Target, an HTH cro/C1-type domain-containing protein from Bifidobacterium: MTNKQSMADRWIGATVSRLLKEDGYKYSDMARRMRMPYSTFSAKRHGRSPFSFPEIYAICLITGRDPAEFVPPKSHLRLLPKHPGK

Starting antibody Fv: VH: QVQLVQSGAEVKKPGASVKVSCKASGYTFTYSMIHWVRQAPGQGLEWMGYIILIGNIIEYNQKFKDRVTMTRDTSTSTVYMELSSLRSEDTAVYYCARIERFEDGYAYWGQGTLVTVSS VL: DVVMTQSPLSLPVTLGQPASISCRSSQSLLSPRLEDHIHWFQQRPGQSPRRLIYKASNRDSGVPDRFSGSGSGTDFTLKISRVEAEDVGVYYCSQDLLGPLTFGGGTKVEIK

Predicted starting complex, target first:
């Protein structure tokens, strides 16, 4: 039941998690700054739902990170093929 | 030349509120972080908070959190700072500033808005 | 709140001579990425502030190379190698790593 989670979403979520840890931001503090429930932020960090581009850019504005650091590798830009029986 | 244009000077009595506008012009604003910084006469700079236009993300300096409200109007690329329950100590020039921390990011300040609180 | 302490408060200088402004923070501004989150602003008389230096030593676009920043951790310096008349004004350090943004008290540079 995970066929809707994209490789890009998992990569972006992992990148957010890594870069926040490297920069010394607690995940709960970032979720609060973004006015996002912690459970929602956690789901996005783990790639279970996508960060929107405005959310990523807000993280960049807060942390000072270059938005280019959140561009997934080309191999991660594909969605998984749709299930044939859909 | 100046990309952030603020509303004009205001004179207020103690206990009133003031709402200062900051209009951004050009193509630079949807993804902007706009700070508000004030400067009392002969004093230094004091950060009041920021608003990120996209996503409407707002952080206030705790000193002002009970009296300050920051809002935006995306259709006009304008941000507002409202300070309530004014005191004489709130007499200051209020600046909006777009400050980006990216390597080649921008740092632009509005012209400032003098707010004078006197009885 | 991180307290930013500048010295001197007033700095009279002779044209063409160097100037040096100190900023000390109450807590380390060194991030886990090994970048110091201190920034320098100039405010000329009657004007809005202008950023000169970001992250301790990086000169902002259009800032003359006579301005340089240095230091790490809690002790930082802004230097002007040869002061020109247009350098008159108040200089502020600021930090944006910890808690609310805070500014130093300012250093007024003037020609003697």
């Amino acid at each position: 039941m995970t066929n809707k989670q994209s490789m890009a979403d998992r990569w972006i979520g992992a990148t957010v998690s890594r870069l926040l840890k490297e920069d010394g931001y607690k995940y709960s503090d970032m979720a609060r700054r973004m006015r996002m429930p912690y459970s929602t932020f956690s789901a996005k960090r783990h790639g279970r739902s996508p960060f929107s581009f405005p959310e990523i850019y807000a993280i960049c504005l807060i942390t000072g990170r270059d938005p280019a650091e959140f561009v997934p590798p080309k191999s991660h830009l594909r969605l998984l093929p749709k299930h044939p029986g859909k | 030349q100046v990309q952030l244009v603020q509303s004009g000077a205001e004179v207020k009595k103690p206990g009133a509120s003031v709402k200062v506008s900051c209009k951004a012009s050009g193509y630079t604003f949807t993804y902007s972080m706009i700070h508000w910084v004030r400067q009392a006469p002969g004093q230094g700079l004091e950060w009041m908070g920021y608003i990120i236009l996209i996503g409407n993300i707002i952080e206030y300096n705790q000193k002002f959190k009970d009296r300050v409200t920051m809002t935006r109007d995306t259709s006009t690329s304008t941000v507002y700072m409202e300070l309530s329950s004014l005191r004489s100590e709130d007499t200051a020039v209020y600046y909006c500033a777009r400050i980006e921390r990216f390597e080649d990011g921008y740092a632009y300040w509005g012209q400032g808005t003098l707010v004078t609180v006197s009885s | 709140d991180v307290v930013m302490t500048q010295s001197p408060l007033s700095l009279p200088v002779t044209l063409g001579q160097p100037a040096s402004i100190s900023c000390r923070s109450s807590q380390s501004l060194l991030s886990p990425r090994l970048e110091d989150h201190i920034h320098w602003f100039q405010q000329r008389p009657g004007q809005s502030p202008r950023r000169l230096i970001y992250k301790a030593s990086n000169r902002d676009s259009g800032v003359p190379d006579r301005f340089s920043g240095s230091g790490s951790g809690t002790d930082f310096t802004l230097k002007i190698s040869r002061v020109e008349a247009e350098d008159v004004g108040v200089y502020y350090c600021s930090q944006d790593l910890l808690g609310p943004l805070t500014f130093g008290g300012g250093t007024k540079v003037e020609i003697k």

The site centred on a largely hydrophobic helical stretch of the target, from Phe53 to Ile62. Beside it lay the Gly64–Arg65 loop, a mostly basic segment from Arg32 to Arg35, and Glu22 to Tyr25. Initially, heavy-chain Tyr31 lay against the target's Phe53 and Tyr57, CDR-H2 reached from the helix to the basic segment, and CDR-H3 covered the helix's end.

Numbering is sequential along each chain. Every structure and outcome here was computed, and none was tested experimentally. Each variant was compared with the template, meaning the best design up to that point.

For heavy-chain I57L, the model expected binding to rise sharply. In CDR-H2, isoleucine had touched the target's Arg33 and Met34, whereas leucine lay against Met34 and Arg35. Heavy-chain Glu59 also gained a salt bridge to target Arg32. Leucine branches farther from the backbone, which may have let the loop settle better. This became the template.

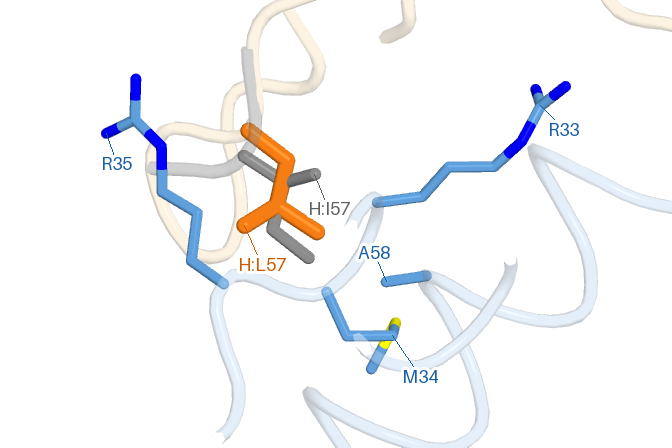
Heavy-chain I57L near target Arg33, Met34 and Arg35, with the old side chain gray, the new one orange and target residues blue. Only one of the repeated predictions is pictured each time, with dashes for its possible hydrogen bonds; the text goes by what most predictions agree on, which may be fewer bonds.

Heavy-chain Y50F with F102Y probably left the binder holding the target less tightly. Phe50 pressed more closely on the target's Arg33 and Ile62. In CDR-H3, however, Phe102 had nestled among target Tyr57, Cys60, Leu61, Gly64, Arg65 and Pro67, while tyrosine reached only Asp66 and Pro67. The pose shifted, perhaps because the hydroxyl suited that largely nonpolar hollow poorly.

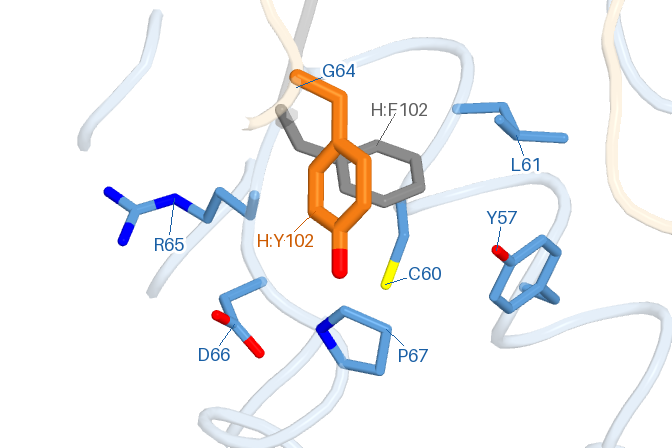
Heavy-chain F102Y near target Tyr57, Cys60, Leu61, Asp66 and Pro67.

Next came heavy-chain R101H with light-chain P32N, and predicted binding deteriorated. Arg101 had hydrogen-bonded to the target's Ile62 backbone and touched Thr63 and Gly64, but the shorter histidine found no lasting partner. Light-chain Asn32 traded proline's contact with target Asp23 for hydrogen bonds to the Lys21 and Glu22 backbone. The binder also moved, pulling heavy-chain Leu57 off target Met34 and Arg35.

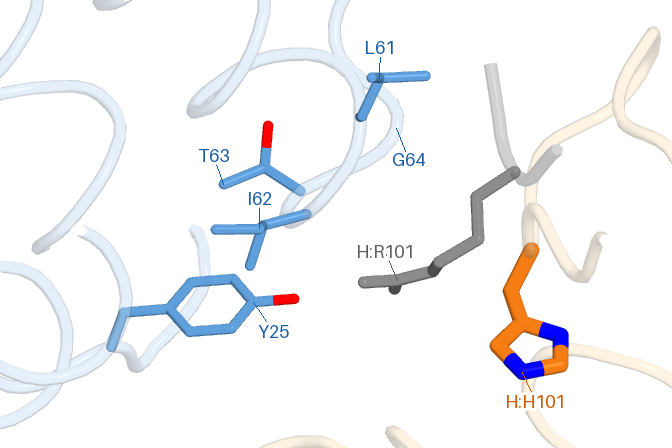
Heavy-chain R101H near target Ile62, Thr63 and Gly64.

With heavy-chain L57G and F102Y, the complex was predicted to be much less stable. The model could not place this variant reliably, so its contacts were unknown. Glycine removed the side chain that had rested on target Met34 and Arg35, plausibly compounding a poor fit of tyrosine at heavy-chain 102.

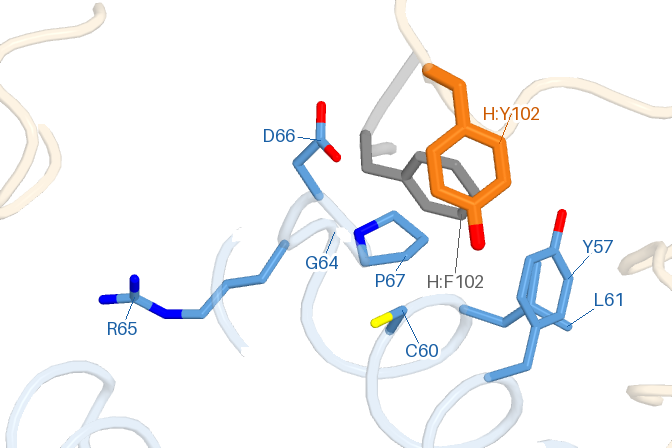
Heavy-chain F102Y with target Tyr57, Cys60, Leu61 and Pro67.

Heavy-chain N56G modified CDR-H2, and modelled affinity fell. The backbone hydrogen bond to target Arg35 survived, so the contacts did not explain the loss. Glycine may have made the loop too flexible.

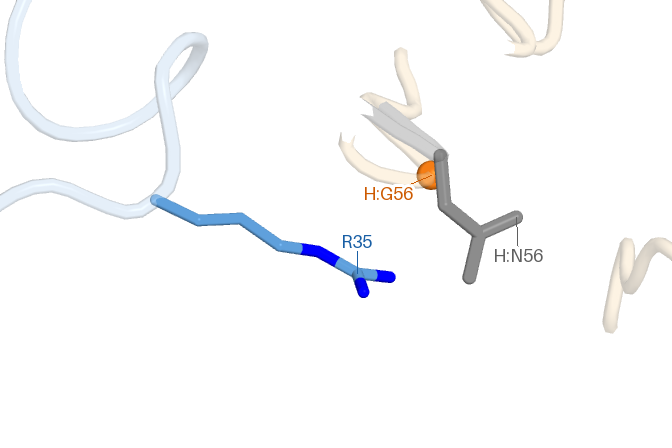
Heavy-chain N56G beside target Arg35.

For heavy-chain E59R, the model expected binding to hold. The salt bridge to target Arg32 gave way to packing against Arg33, despite the like charges. New contacts, including a hydrogen bond from heavy-chain Tyr50 to the target's Arg33 backbone, may have compensated. The salt bridge seemed dispensable, and the template kept glutamate.

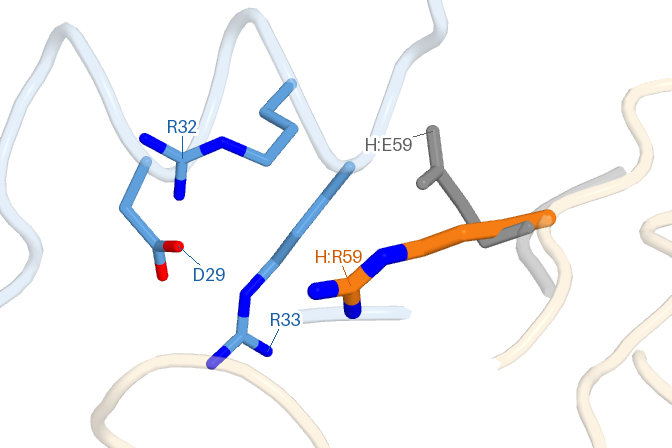
Heavy-chain E59R near target Asp29, Arg32 and Arg33, with the old binder laid onto the new pose.

Heavy-chain I54V plus L57W likely loosened binding. Val54 kept the target's Pro54 and added Tyr57, while the tryptophan kept Met34 but swapped Arg35 for Glu55 and Ala58. The pose shifted and heavy-chain Arg101 lost its bond to the target's Ile62 backbone, suggesting that the large ring may have displaced the binder.

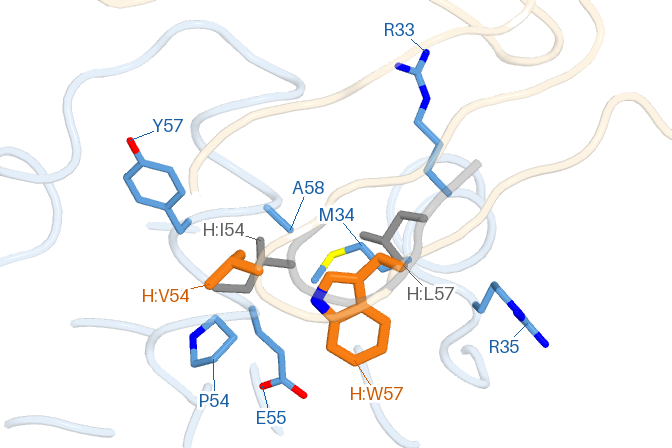
Heavy-chain L57W and I54V near target Met34, Arg35, Pro54, Glu55 and Tyr57.

Heavy-chain F102V was paired with light-chain P32Y, and computed binding deteriorated severely. No dependable pose emerged. Valine could hardly have filled the hollow by target Cys60 and Leu61 as phenylalanine had, and tyrosine replaced a rigid CDR-L1 proline resting on target Glu22 and Asp23. Either could have been responsible.

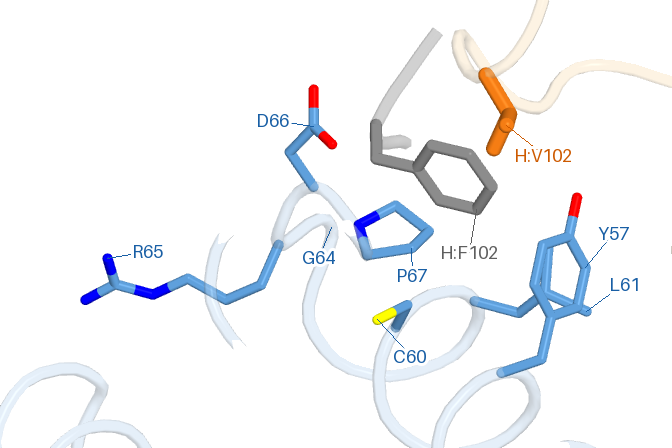
Heavy-chain F102V near target Cys60, Leu61 and Pro67, with the variant laid onto the earlier design's pose.

Given heavy-chain I52V and I58T, the complex was expected to be more stable. Ile52 had touched the target's Leu61 and Ile62, whereas the smaller valine sat against Ala58. Ile58 had only grazed target Arg35, but threonine hydrogen-bonded to it, a plausible advantage for a polar side chain beside arginine. Heavy-chain Tyr50 gained a hydrogen bond to target Arg33, although heavy-chain Asn56 lost its own to Arg35. Both changes entered the template.

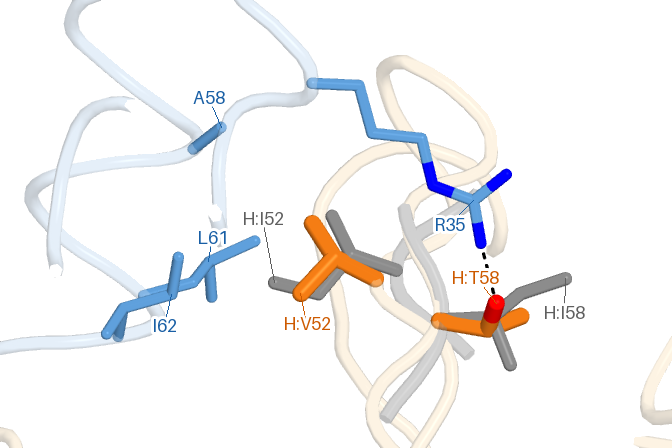
Heavy-chain I52V and I58T near target Arg35, Ala58, Leu61 and Ile62.

Heavy-chain G55L and light-chain H37K were introduced together, and predicted affinity rose. Glycine had made no persistent contact, while leucine covered the target's Pro54 and Glu55. Light-chain 37 stayed clear of the target either way, making leucine the likelier, though unproven, contributor. Heavy-chain Val52 now reached target Leu61, and light-chain Leu98 met target Tyr25 and formed a backbone hydrogen bond to Arg33. Both changes were carried forward.

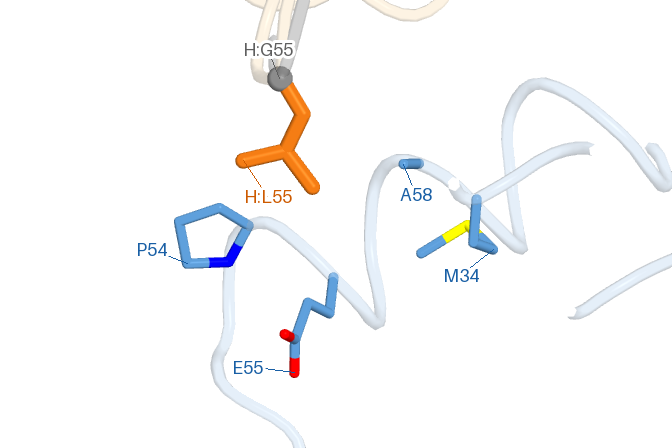
Heavy-chain G55L near target Pro54 and Glu55.

For heavy-chain Y31L with light-chain G99N, the model expected binding to fall. In CDR-H1, leucine still touched target Tyr57 and added a backbone hydrogen bond, but offered no aromatic face. Light-chain Asn99 only brushed target Arg33. The target's Tyr25 lost both its hydrogen bond from heavy-chain Arg101 and its contact with light-chain Leu98.

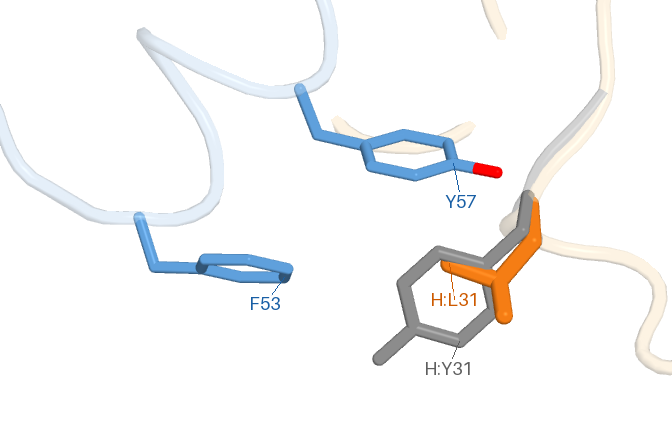
Heavy-chain Y31L near target Phe53 and Tyr57.

Heavy-chain Y31L with R101I probably weakened binding. Leu31 behaved as before. Ile101 lay against the target's Tyr57, Cys60, Leu61 and Pro67 but could not supply arginine's hydrogen bonds to Tyr25 and Ile62, and light-chain Leu98 lost its contacts. The added hydrophobic packing apparently did not make up for this.

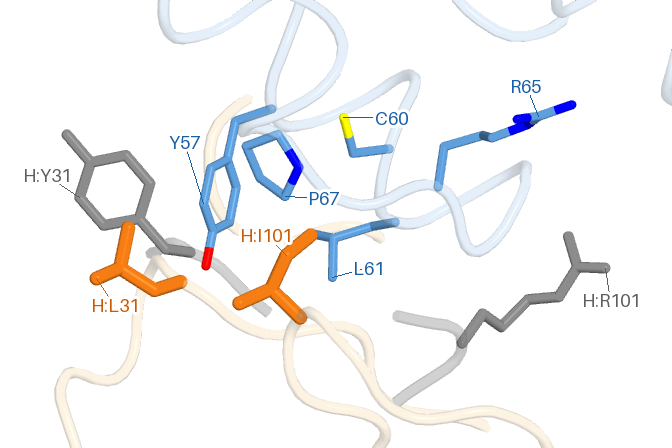
Heavy-chain R101I and Y31L near target Tyr57, Cys60, Leu61 and Pro67, with the old binder laid onto the new pose.

When heavy-chain R101I was combined with light-chain G99N, modelled binding declined. This time isoleucine had no consistent contact, so its earlier packing seemed to depend on context. Light-chain Asn99 again contributed little, and light-chain Leu98 came away from target Tyr25 and Arg33.

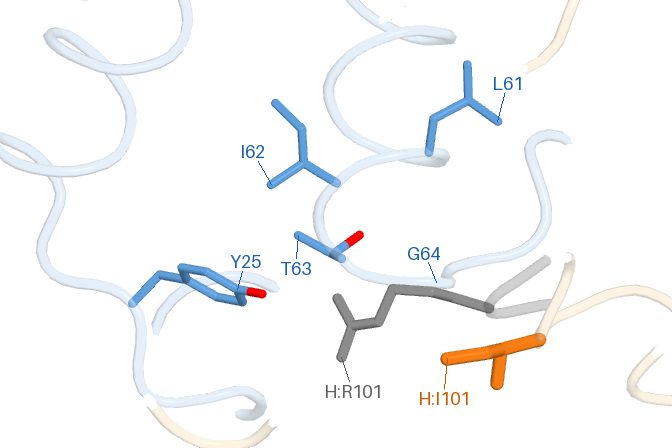
Heavy-chain R101I near target Tyr25 and Ile62.

With heavy-chain Y31L and Y106L, the predicted complex was less stable. Leu31 again contacted target Tyr57, and heavy-chain 106 stayed off the target before and after. Heavy-chain Arg101 nevertheless lost its hydrogen bonds, possibly because Tyr106 had helped support CDR-H3.

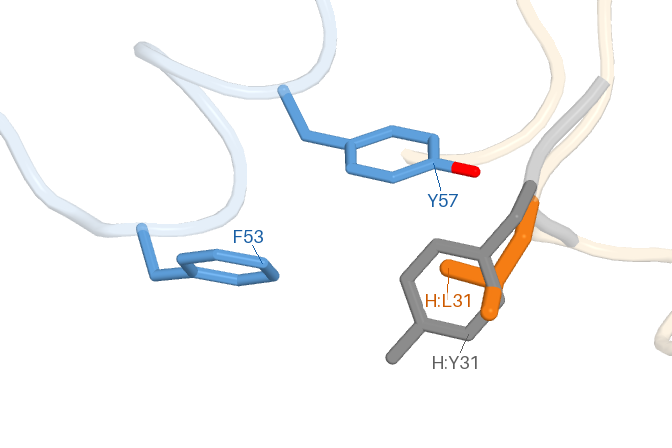
Heavy-chain Y31L beside target Phe53 and Tyr57.

Heavy-chain Y31L and M33S altered CDR-H1, and computed affinity dropped. Leu31 kept target Tyr57, but the small, polar serine scarcely reached target Leu61, which methionine had covered. Exposing that hydrophobic surface may have been costly, and the contacts with target Tyr25 went too.

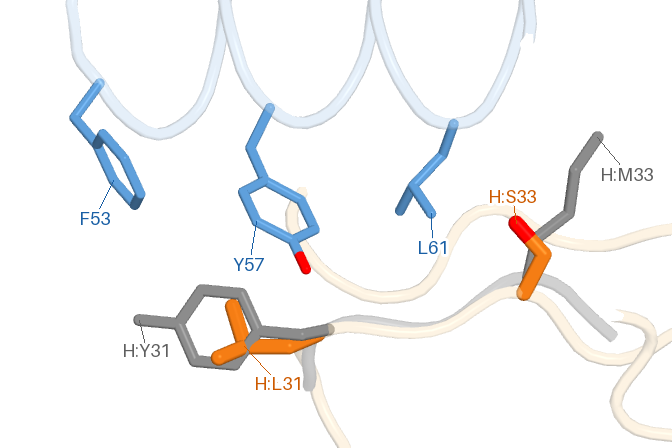
Heavy-chain Y31L and M33S near target Phe53, Tyr57 and Leu61.

For heavy-chain Y31G alone, the model expected weaker binding. Glycine made a backbone hydrogen bond to target Tyr57 but gave up the packing against it. Together with the leucine variants, this suggested that the tyrosine ring was worth more than that bond.

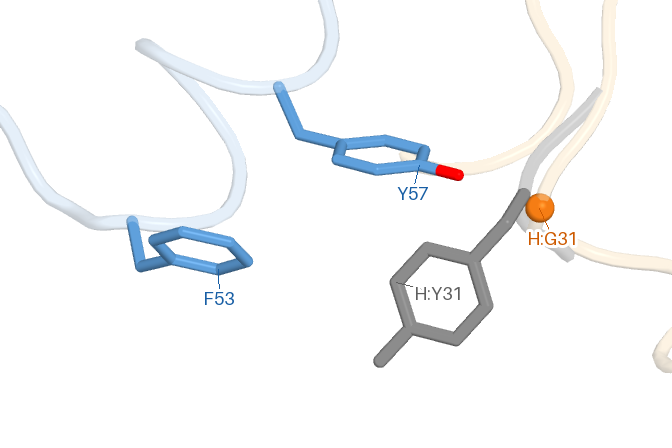
Heavy-chain Y31G near target Phe53 and Tyr57.

Heavy-chain R101Y with light-chain G99V probably left binding about as tight. Tyr101 lost arginine's hydrogen bonds and merely skimmed target Gly64, while light-chain Val99 brushed target Arg32 and Arg33. A new salt bridge from heavy-chain Glu59 to target Arg35 may have compensated, so the arginine appeared replaceable in this setting. The template was unchanged.

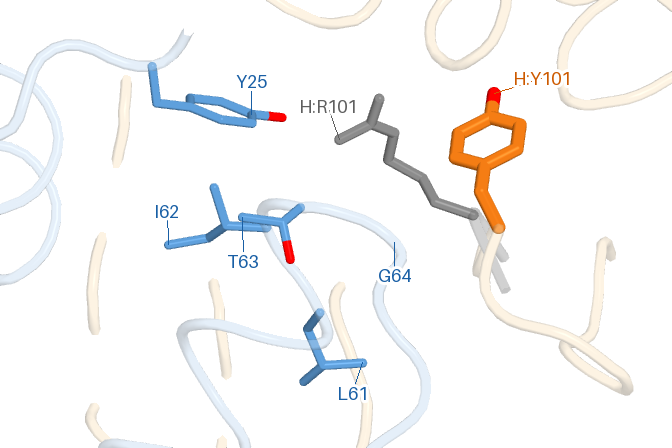
Heavy-chain R101Y near target Tyr25, Ile62 and Gly64.

The best design carried heavy-chain I52V, G55L, I57L and I58T plus light-chain H37K. It had a confidently modelled interface and was predicted to bind far better than the start.

Final design: VH: QVQLVQSGAEVKKPGASVKVSCKASGYTFTYSMIHWVRQAPGQGLEWMGYIVLILNLTEYNQKFKDRVTMTRDTSTSTVYMELSSLRSEDTAVYYCARIERFEDGYAYWGQGTLVTVSS VL: DVVMTQSPLSLPVTLGQPASISCRSSQSLLSPRLEDKIHWFQQRPGQSPRRLIYKASNRDSGVPDRFSGSGSGTDFTLKISRVEAEDVGVYYCSQDLLGPLTFGGGTKVEIK

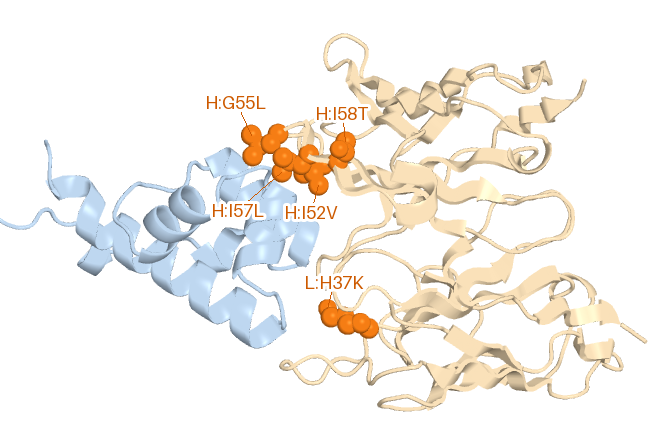
The final complex, with the target pale blue, the binder pale orange and side chains that differ from the start as orange spheres.

Overall, the predictions favored hydrophobic cover along the target's Pro54–Leu61 stretch. That meant heavy-chain Tyr31 against target Tyr57, heavy-chain Met33 on Leu61, and heavy-chain Phe102 by Cys60 and Gly64. In CDR-H2 they favored medium-sized aliphatic residues at 52, 54, 55 and especially 57, where leucine met the target's Met34 and Arg35.

At the polar edges, the favored design had heavy-chain Thr58 hydrogen-bonding to target Arg35 and heavy-chain Arg101 reaching target Tyr25 and the Ile62 backbone, with light-chain Pro32 and Leu98 covering the target's Glu22–Tyr25 region. Charge at heavy-chain 59 seemed to matter little.

The predictions argued against glycine at heavy-chain 31 or 56. Less certainly, because these changes came in pairs, they also disfavored glycine or tryptophan at heavy-chain 57, tyrosine or valine at 102, histidine or isoleucine at 101, leucine at 31 and serine at 33.